Fitting an antibody to the helices and strand edge of phosphinothricin acetyltransferase

The site on this target, phosphinothricin acetyltransferase from Chromatiales, poses a mixed chemical problem. Hydrophobic side chains lie among charged ones, while several glycines leave the backbone exposed. A binder has to cover the greasy parts without burying polar groups that have no partner. All structures and outcomes here are computed, and none has been measured in an experiment.

Target: MEHTTITFEERLLEPQDFARRIGRVAARYPWLVLEENGKTIGYAYASEWKSRSAFRYTVESSIYLHPQAPRRQDCGKVLYGRLLSLLAREGYHKVIAAVTQPNDASMALHHGFGFVTAGYFHEVGYKFHDWIDVAYLELGLEKPSNGVY

Starting antibody: VH: EVQLQESGPSLVKPSQTLSLTCSVTGDSNPFLAYSWIRKFPGNKLEYMGYIQFTGRTVYHPSLKSRISITRDTSKNQHYLQLSSVTTEDTATYYCANHSSDYWGEGTLVTVSA VL: DIVLTQSPATLSVTPGDSVSLSCRASQSVVSNLHWYQQKSHESPRLLIKYASTRESGIPSRFSGSGSGTDFTLSINSVETEDFGMYFCQQVFTAYHTFGGGTKLEIK

Modelled complex:
């Protein structure tokens, strides 16, 4: 289990905070942790999409929410929105998300931000003796004018 | 709970620009994408396009030369402009969040000489 | 564009009947298909998302099935408030498309 964090602790819970953990010393990408009442209920982070320098303005995004998180979809929207806003401010051009299928909740979350399906790969994953489809979603970013969202 | 409300003129003359406002109230998330959809007489629905929180837009190709969707996050509003309208643009216009689980009440716009 | 073809165009039934409405896509949308109900002078109401997931607050008599190109909305024991228009929508591509609708009317 490896986490990559490039920003310090950020809190977003009523009346509690969430905390971002500092990852490896060389962390290059944002890591956000969502806490409720001192317990971690989710993470969202960016990572390298491809190692070649031509792809340095494209990142992969990931989000995880605890299955029993209260108001899970609403928490996901807040957490992922913060990550995507940070990525836009940092000057990244494109965000790629890989969503294993089936996962209606994740698809709905990504679609709500305006991600679009860029590809759908059949049976490219293999877990627990099952072949797994993967949807690849993309979101184009622009740095916000005037800094207002 | 999120609420969406369309506003703007109900009558527009041919060749003019149709301009509508979507106001978002309630527990809205400023990072979500929002869409414009219209329903023609005869119950045909057309997806017009959407705007992301960064201001990036995606338009239906049939409208691309005439449509503009913009936003003002400080007012929590999204705007539709459709230029060079004809009577074929007469429809009920809806705003919705992009996931389409919240829709405005819709506003009928009639294009007539 | 992905074309969605809904059939039948009109379905006349008596309350208590069970019905199935069809939506066929011109190419696979996997499960990225939604079903809406729209009554006269109202906004569309989301019933089923992602082919088979019922939206919160939607009665259990509504169910969805299918994947790929062939999708079905089922209403088990139609009630009087169920009459109106039903639309499918694909959300697989960047600009969504809607089917032409099925009118569910009282016989």

Residues are numbered sequentially along each chain, not by an antibody convention. Binder residues carry VH or VL, and unprefixed residues belong to the target. Each design is built from the running best and compared with it, beginning with the starting antibody.

The first design changes F to K at VH position 31, in CDR-H1, and computed binding goes down sharply. The phenylalanine rests against G81, S85 and F113, whereas the lysine variant cannot be placed reliably on the target. A flexible, charged chain is probably a poor substitute for a flat ring on this patch.

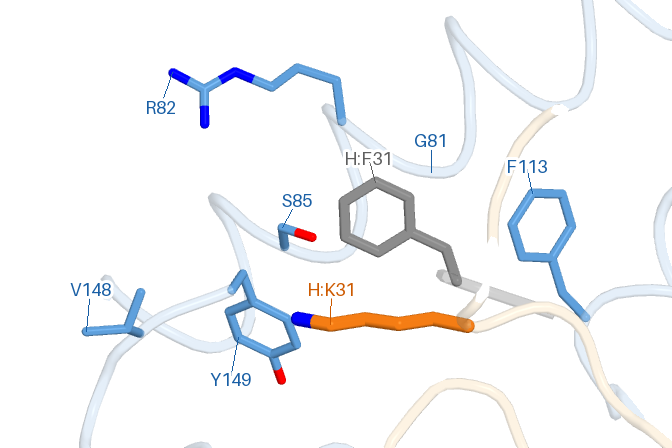
F to K at VH position 31 near G81, S85 and F113, with the old side chain gray, the new one orange and target residues blue. Dashes in these pictures mark polar contacts in a single prediction; the text counts only contacts that most of the models share.

Changing V to F at VL position 30, in CDR-L1, is predicted to be very harmful. The valine packs against Y120, and with phenylalanine the arrangement of the complex becomes uncertain. The site may suit a compact side chain better than a ring.

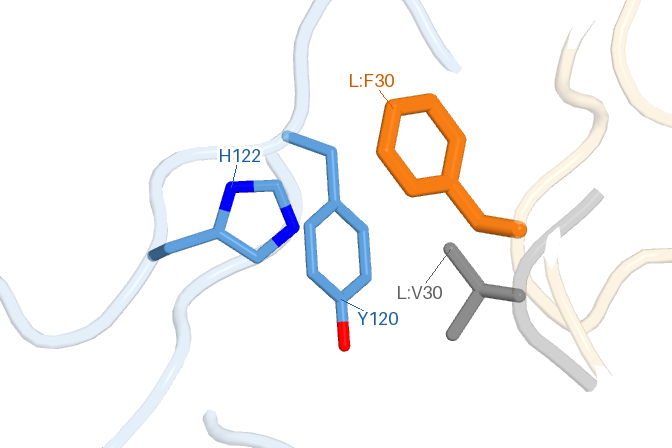
V to F at VL position 30, beside Y120 and H122.

With S to Y at VH position 99, in CDR-H3, computed binding falls a long way. The serine only grazes A108 and G112, and the tyrosine yields no dependable complex. A light contact need not mean there is room for something so large.

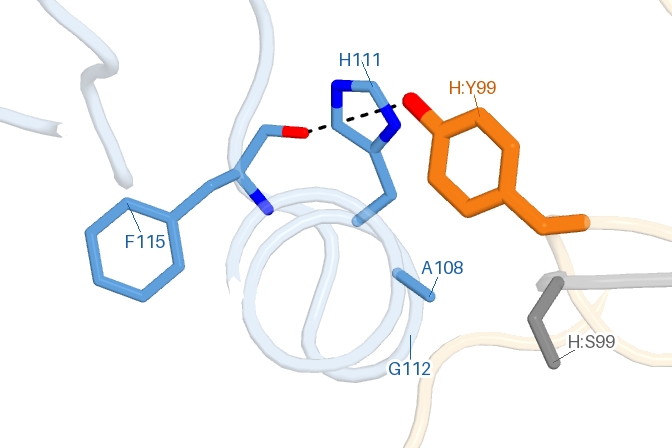
S to Y at VH position 99, with A108, H111 and G112.

The next design pairs V to F at VL position 30 with F to Y at VL position 92, in CDR-L3, and is predicted to be very harmful. The new rings still meet Y120 and T117 respectively, but the hydrogen bond from the VL 92 backbone to T117 disappears. Since the position 30 change does badly alone, it could account for the loss.

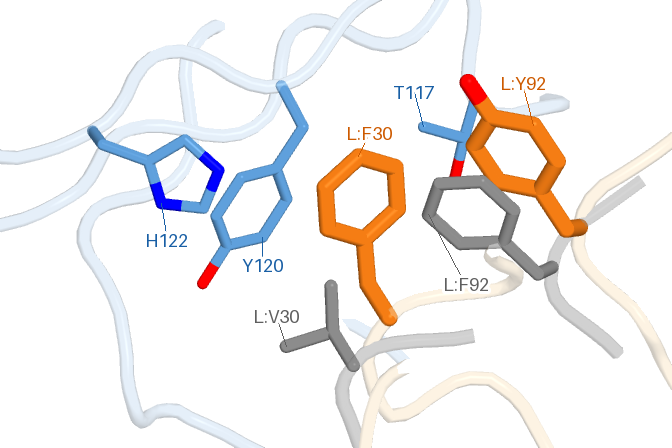
V to F at VL position 30 and F to Y at VL position 92, near T117 and Y120.

N to M at VH position 29, together with Y to F at VL position 50, sends computed binding far down. VH N29, in CDR-H1, hydrogen-bonds to the K77 backbone. VL Y50, in CDR-L2, lies against D104, M107, A108 and H111, bonding to H111 and the A108 backbone. The variant has no trustworthy placement. Both changes remove hydrogen-bonding groups, and their effects cannot be separated.

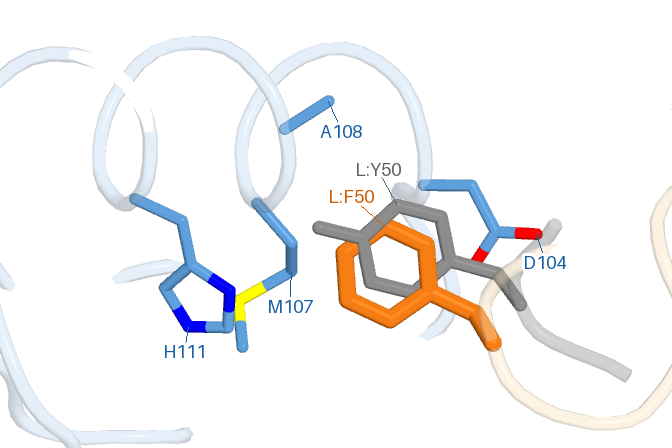
Y to F at VL position 50, among D104, M107, A108 and H111.

For F to I at VH position 53, in CDR-H2, computed binding drops steeply. The ring covers L84, S85 and Y149, while the isoleucine leaves the binding geometry unresolved. Isoleucine is also hydrophobic, but it branches next to the backbone, a shape that may fit poorly here.

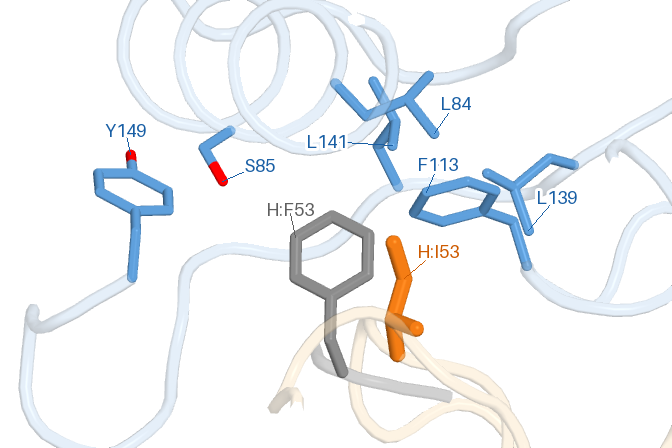
F to I at VH position 53, near L84, S85 and Y149.

Next door, T to W at VH position 54 is predicted to be strongly harmful. The threonine brushes A88, G140, L141, E142 and Y149, and no convincing complex emerges with tryptophan. Its double ring probably crowds these neighbours.

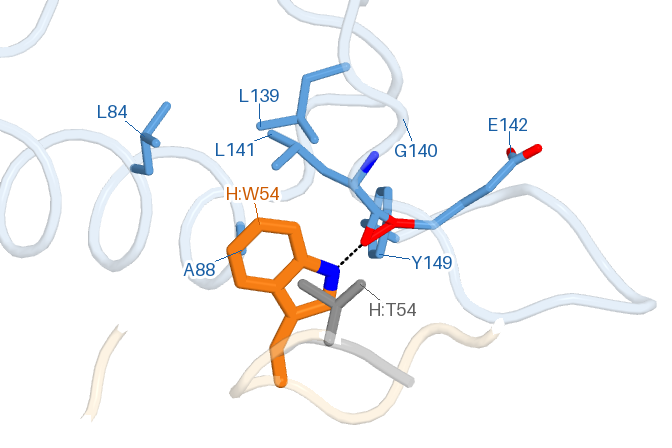
T to W at VH position 54, with A88, G140, L141, E142 and Y149.

With F to Y at VH position 31, computed binding goes up. Tyrosine keeps the contacts with G81, S85 and F113 and adds packing against R82. It plausibly preserves the flat surface that lysine lacks while offering a polar tip near the arginine. This design becomes the running best.

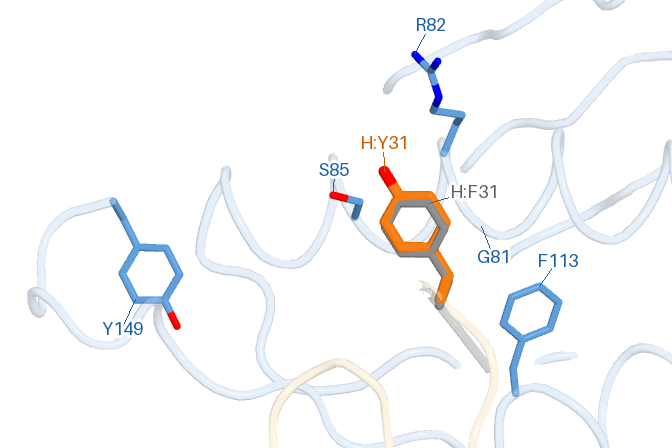
F to Y at VH position 31, with G81, R82, S85 and F113.

Combining R to D at VH position 56 with A to L at VL position 94 is predicted to do great harm. The CDR-H2 arginine lies against G140 and E142, and the CDR-L3 alanine against V116, but the variant's position is uncertain. Aspartate could repel E142, or leucine could be too bulky.

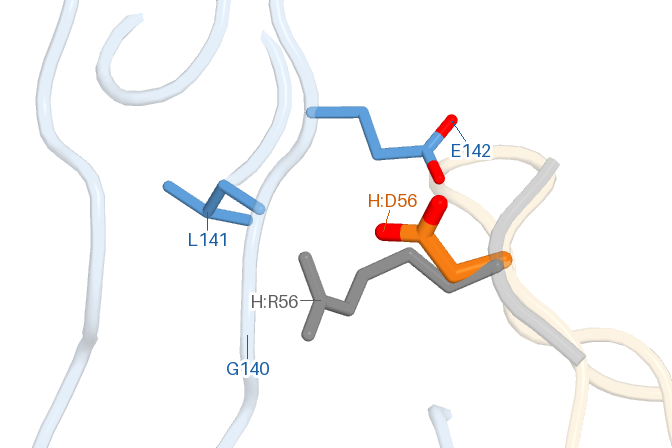
R to D at VH position 56, laid onto the earlier design's pose beside G140, L141 and E142.

S to N at VH position 99 is predicted to be harmless, leaving things about level. Where serine hardly reaches the target, asparagine packs against A108 and hydrogen-bonds to its backbone. That bond may only repay the cost of taking the amide out of water. The running best keeps serine.

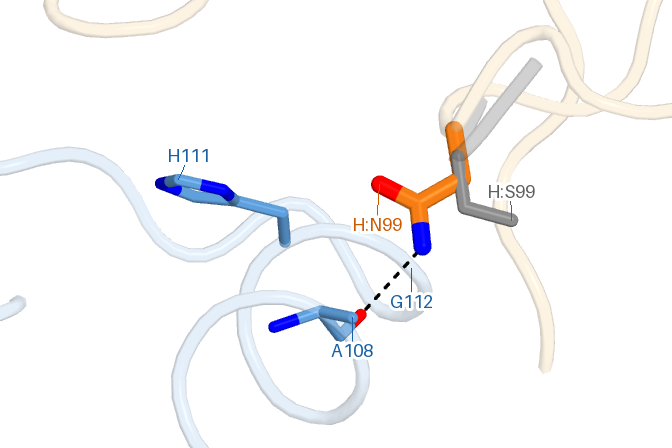
S to N at VH position 99, near A108, H111 and G112.

Computed binding holds roughly steady with T to S at VL position 53, in CDR-L2, plus F to Y at VL position 92. Serine retains threonine's hydrogen bond to D104, and tyrosine covers T117 as phenylalanine does. This strengthens the suspicion that VL position 30 causes the earlier pair's loss. Neither change is kept.

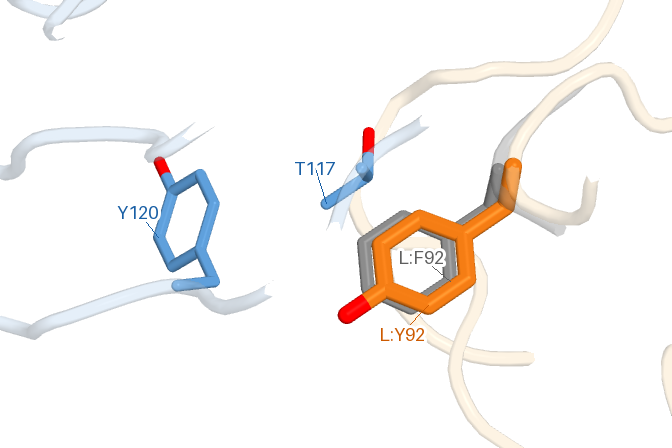
F to Y at VL position 92, with T117 and Y120.

Changing H to L at VH position 98, in CDR-H3, brings computed binding down. Histidine skims H111, G112 and G114. Leucine packs against G112, and elsewhere VH Q52 loses contact with L139. A purely hydrocarbon side chain may be ill suited to this stretch of exposed backbone.

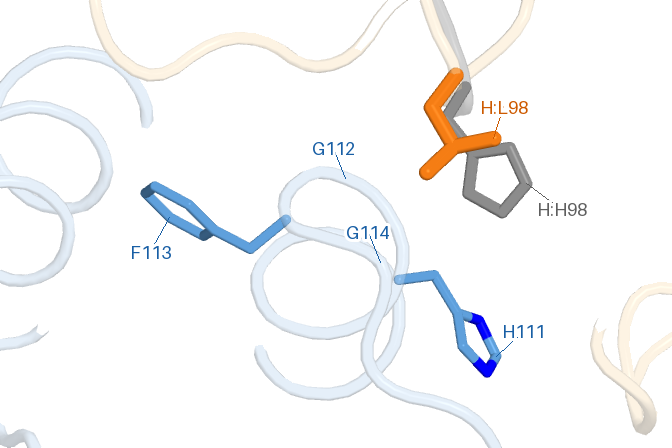
H to L at VH position 98, beside H111, G112 and G114.

Y to A at VH position 31 with R to S at VH position 56 is predicted to be severely harmful. Alanine retains only F113 from the tyrosine's patch, serine gives up E142 and scarcely reaches G140, and VH L32 loses F113. A new bond from VH T54 to the G140 backbone and packing of VL F92 against Y120 evidently do not compensate. Either truncation could be responsible.

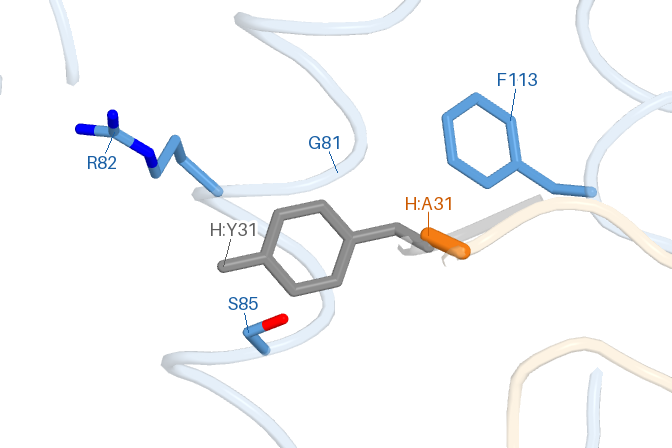
Y to A at VH position 31, with G81, R82, S85 and F113.

H to N at VH position 98 is predicted to be helpful. Asparagine replaces histidine's glancing contacts with a hydrogen bond to the H111 backbone. VH A33 gains packing against F113, and VH F53 and VH T54 against Y149. VH Q52 loses L139 just as it does with leucine, so the polar bond is the likelier reason the two designs differ. This is now the running best.

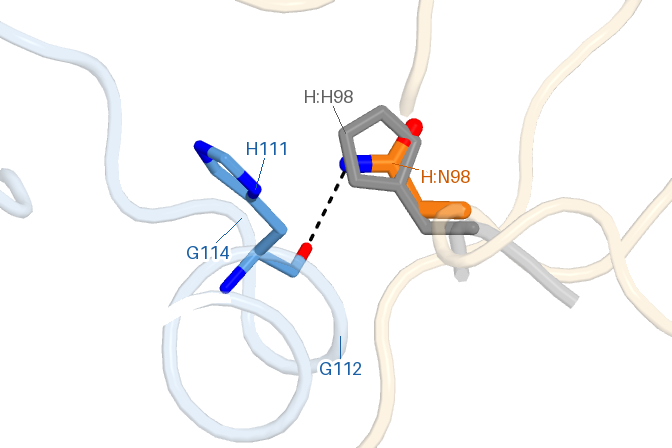
H to N at VH position 98, near H111, G112 and G114.

With Q to I at VH position 52 and F to L at VH position 53, computed binding rises. In CDR-H2, isoleucine trades glutamine's bond to the G140 backbone for packing against L139, while leucine keeps L84 and S85 but releases Y149. VH T54 and VH R56 gain bonds to the backbones of L141 and G140 respectively, and VH Y31 regains contact with R82, which had lapsed. VH T54 loses E142, and VL F92 loses Y120. The loop may sit better overall, though neither change can be credited alone. Both are kept.

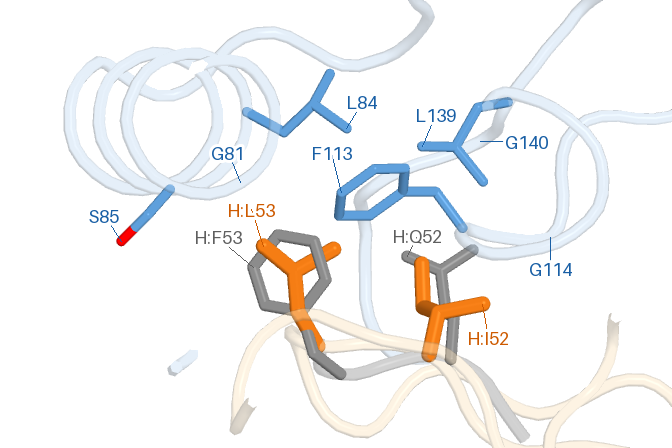
Q to I at VH position 52 and F to L at VH position 53, with L84, S85, L139 and G140.

That design is the best overall, with a confidently modelled interface and predicted binding far above the start. It carries VH Y31, I52, L53 and N98, with VL unchanged.

Final antibody: VH: EVQLQESGPSLVKPSQTLSLTCSVTGDSNPYLAYSWIRKFPGNKLEYMGYIILTGRTVYHPSLKSRISITRDTSKNQHYLQLSSVTTEDTATYYCANNSSDYWGEGTLVTVSA VL: DIVLTQSPATLSVTPGDSVSLSCRASQSVVSNLHWYQQKSHESPRLLIKYASTRESGIPSRFSGSGSGTDFTLSINSVETEDFGMYFCQQVFTAYHTFGGGTKLEIK

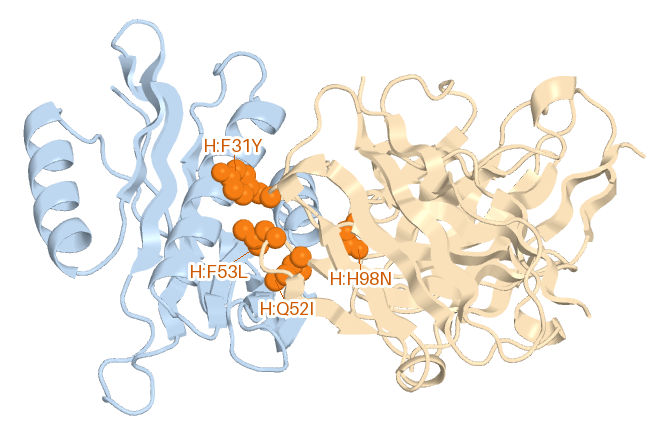
The whole final complex, with the target pale blue, the binder pale orange and side chains that differ from the start as orange spheres.

For this target, the predictions favor an aromatic ring at VH 31, preferably tyrosine, over G81, R82, S85 and F113, and the hydrophobic pair VH I52 and L53 against L139, L84 and S85. They favor a small amide at VH 98 for the H111 backbone. Further bonds to the target backbone come from VH A33, Y50, T54 and R56. On the other chain, the modelled interface rests on VL Y50 against the helix from D104 to H111, a small hydroxyl at VL 53 for D104, and a ring at VL 92 over T117.

The predictions argue against large rings at VL 30, VH 54 and VH 99, lysine at VH 31, leucine at VH 98, and isoleucine at VH 53 as a lone change. Replacing VL Y50 or VH R56 also looks risky, although both are tested only alongside other changes.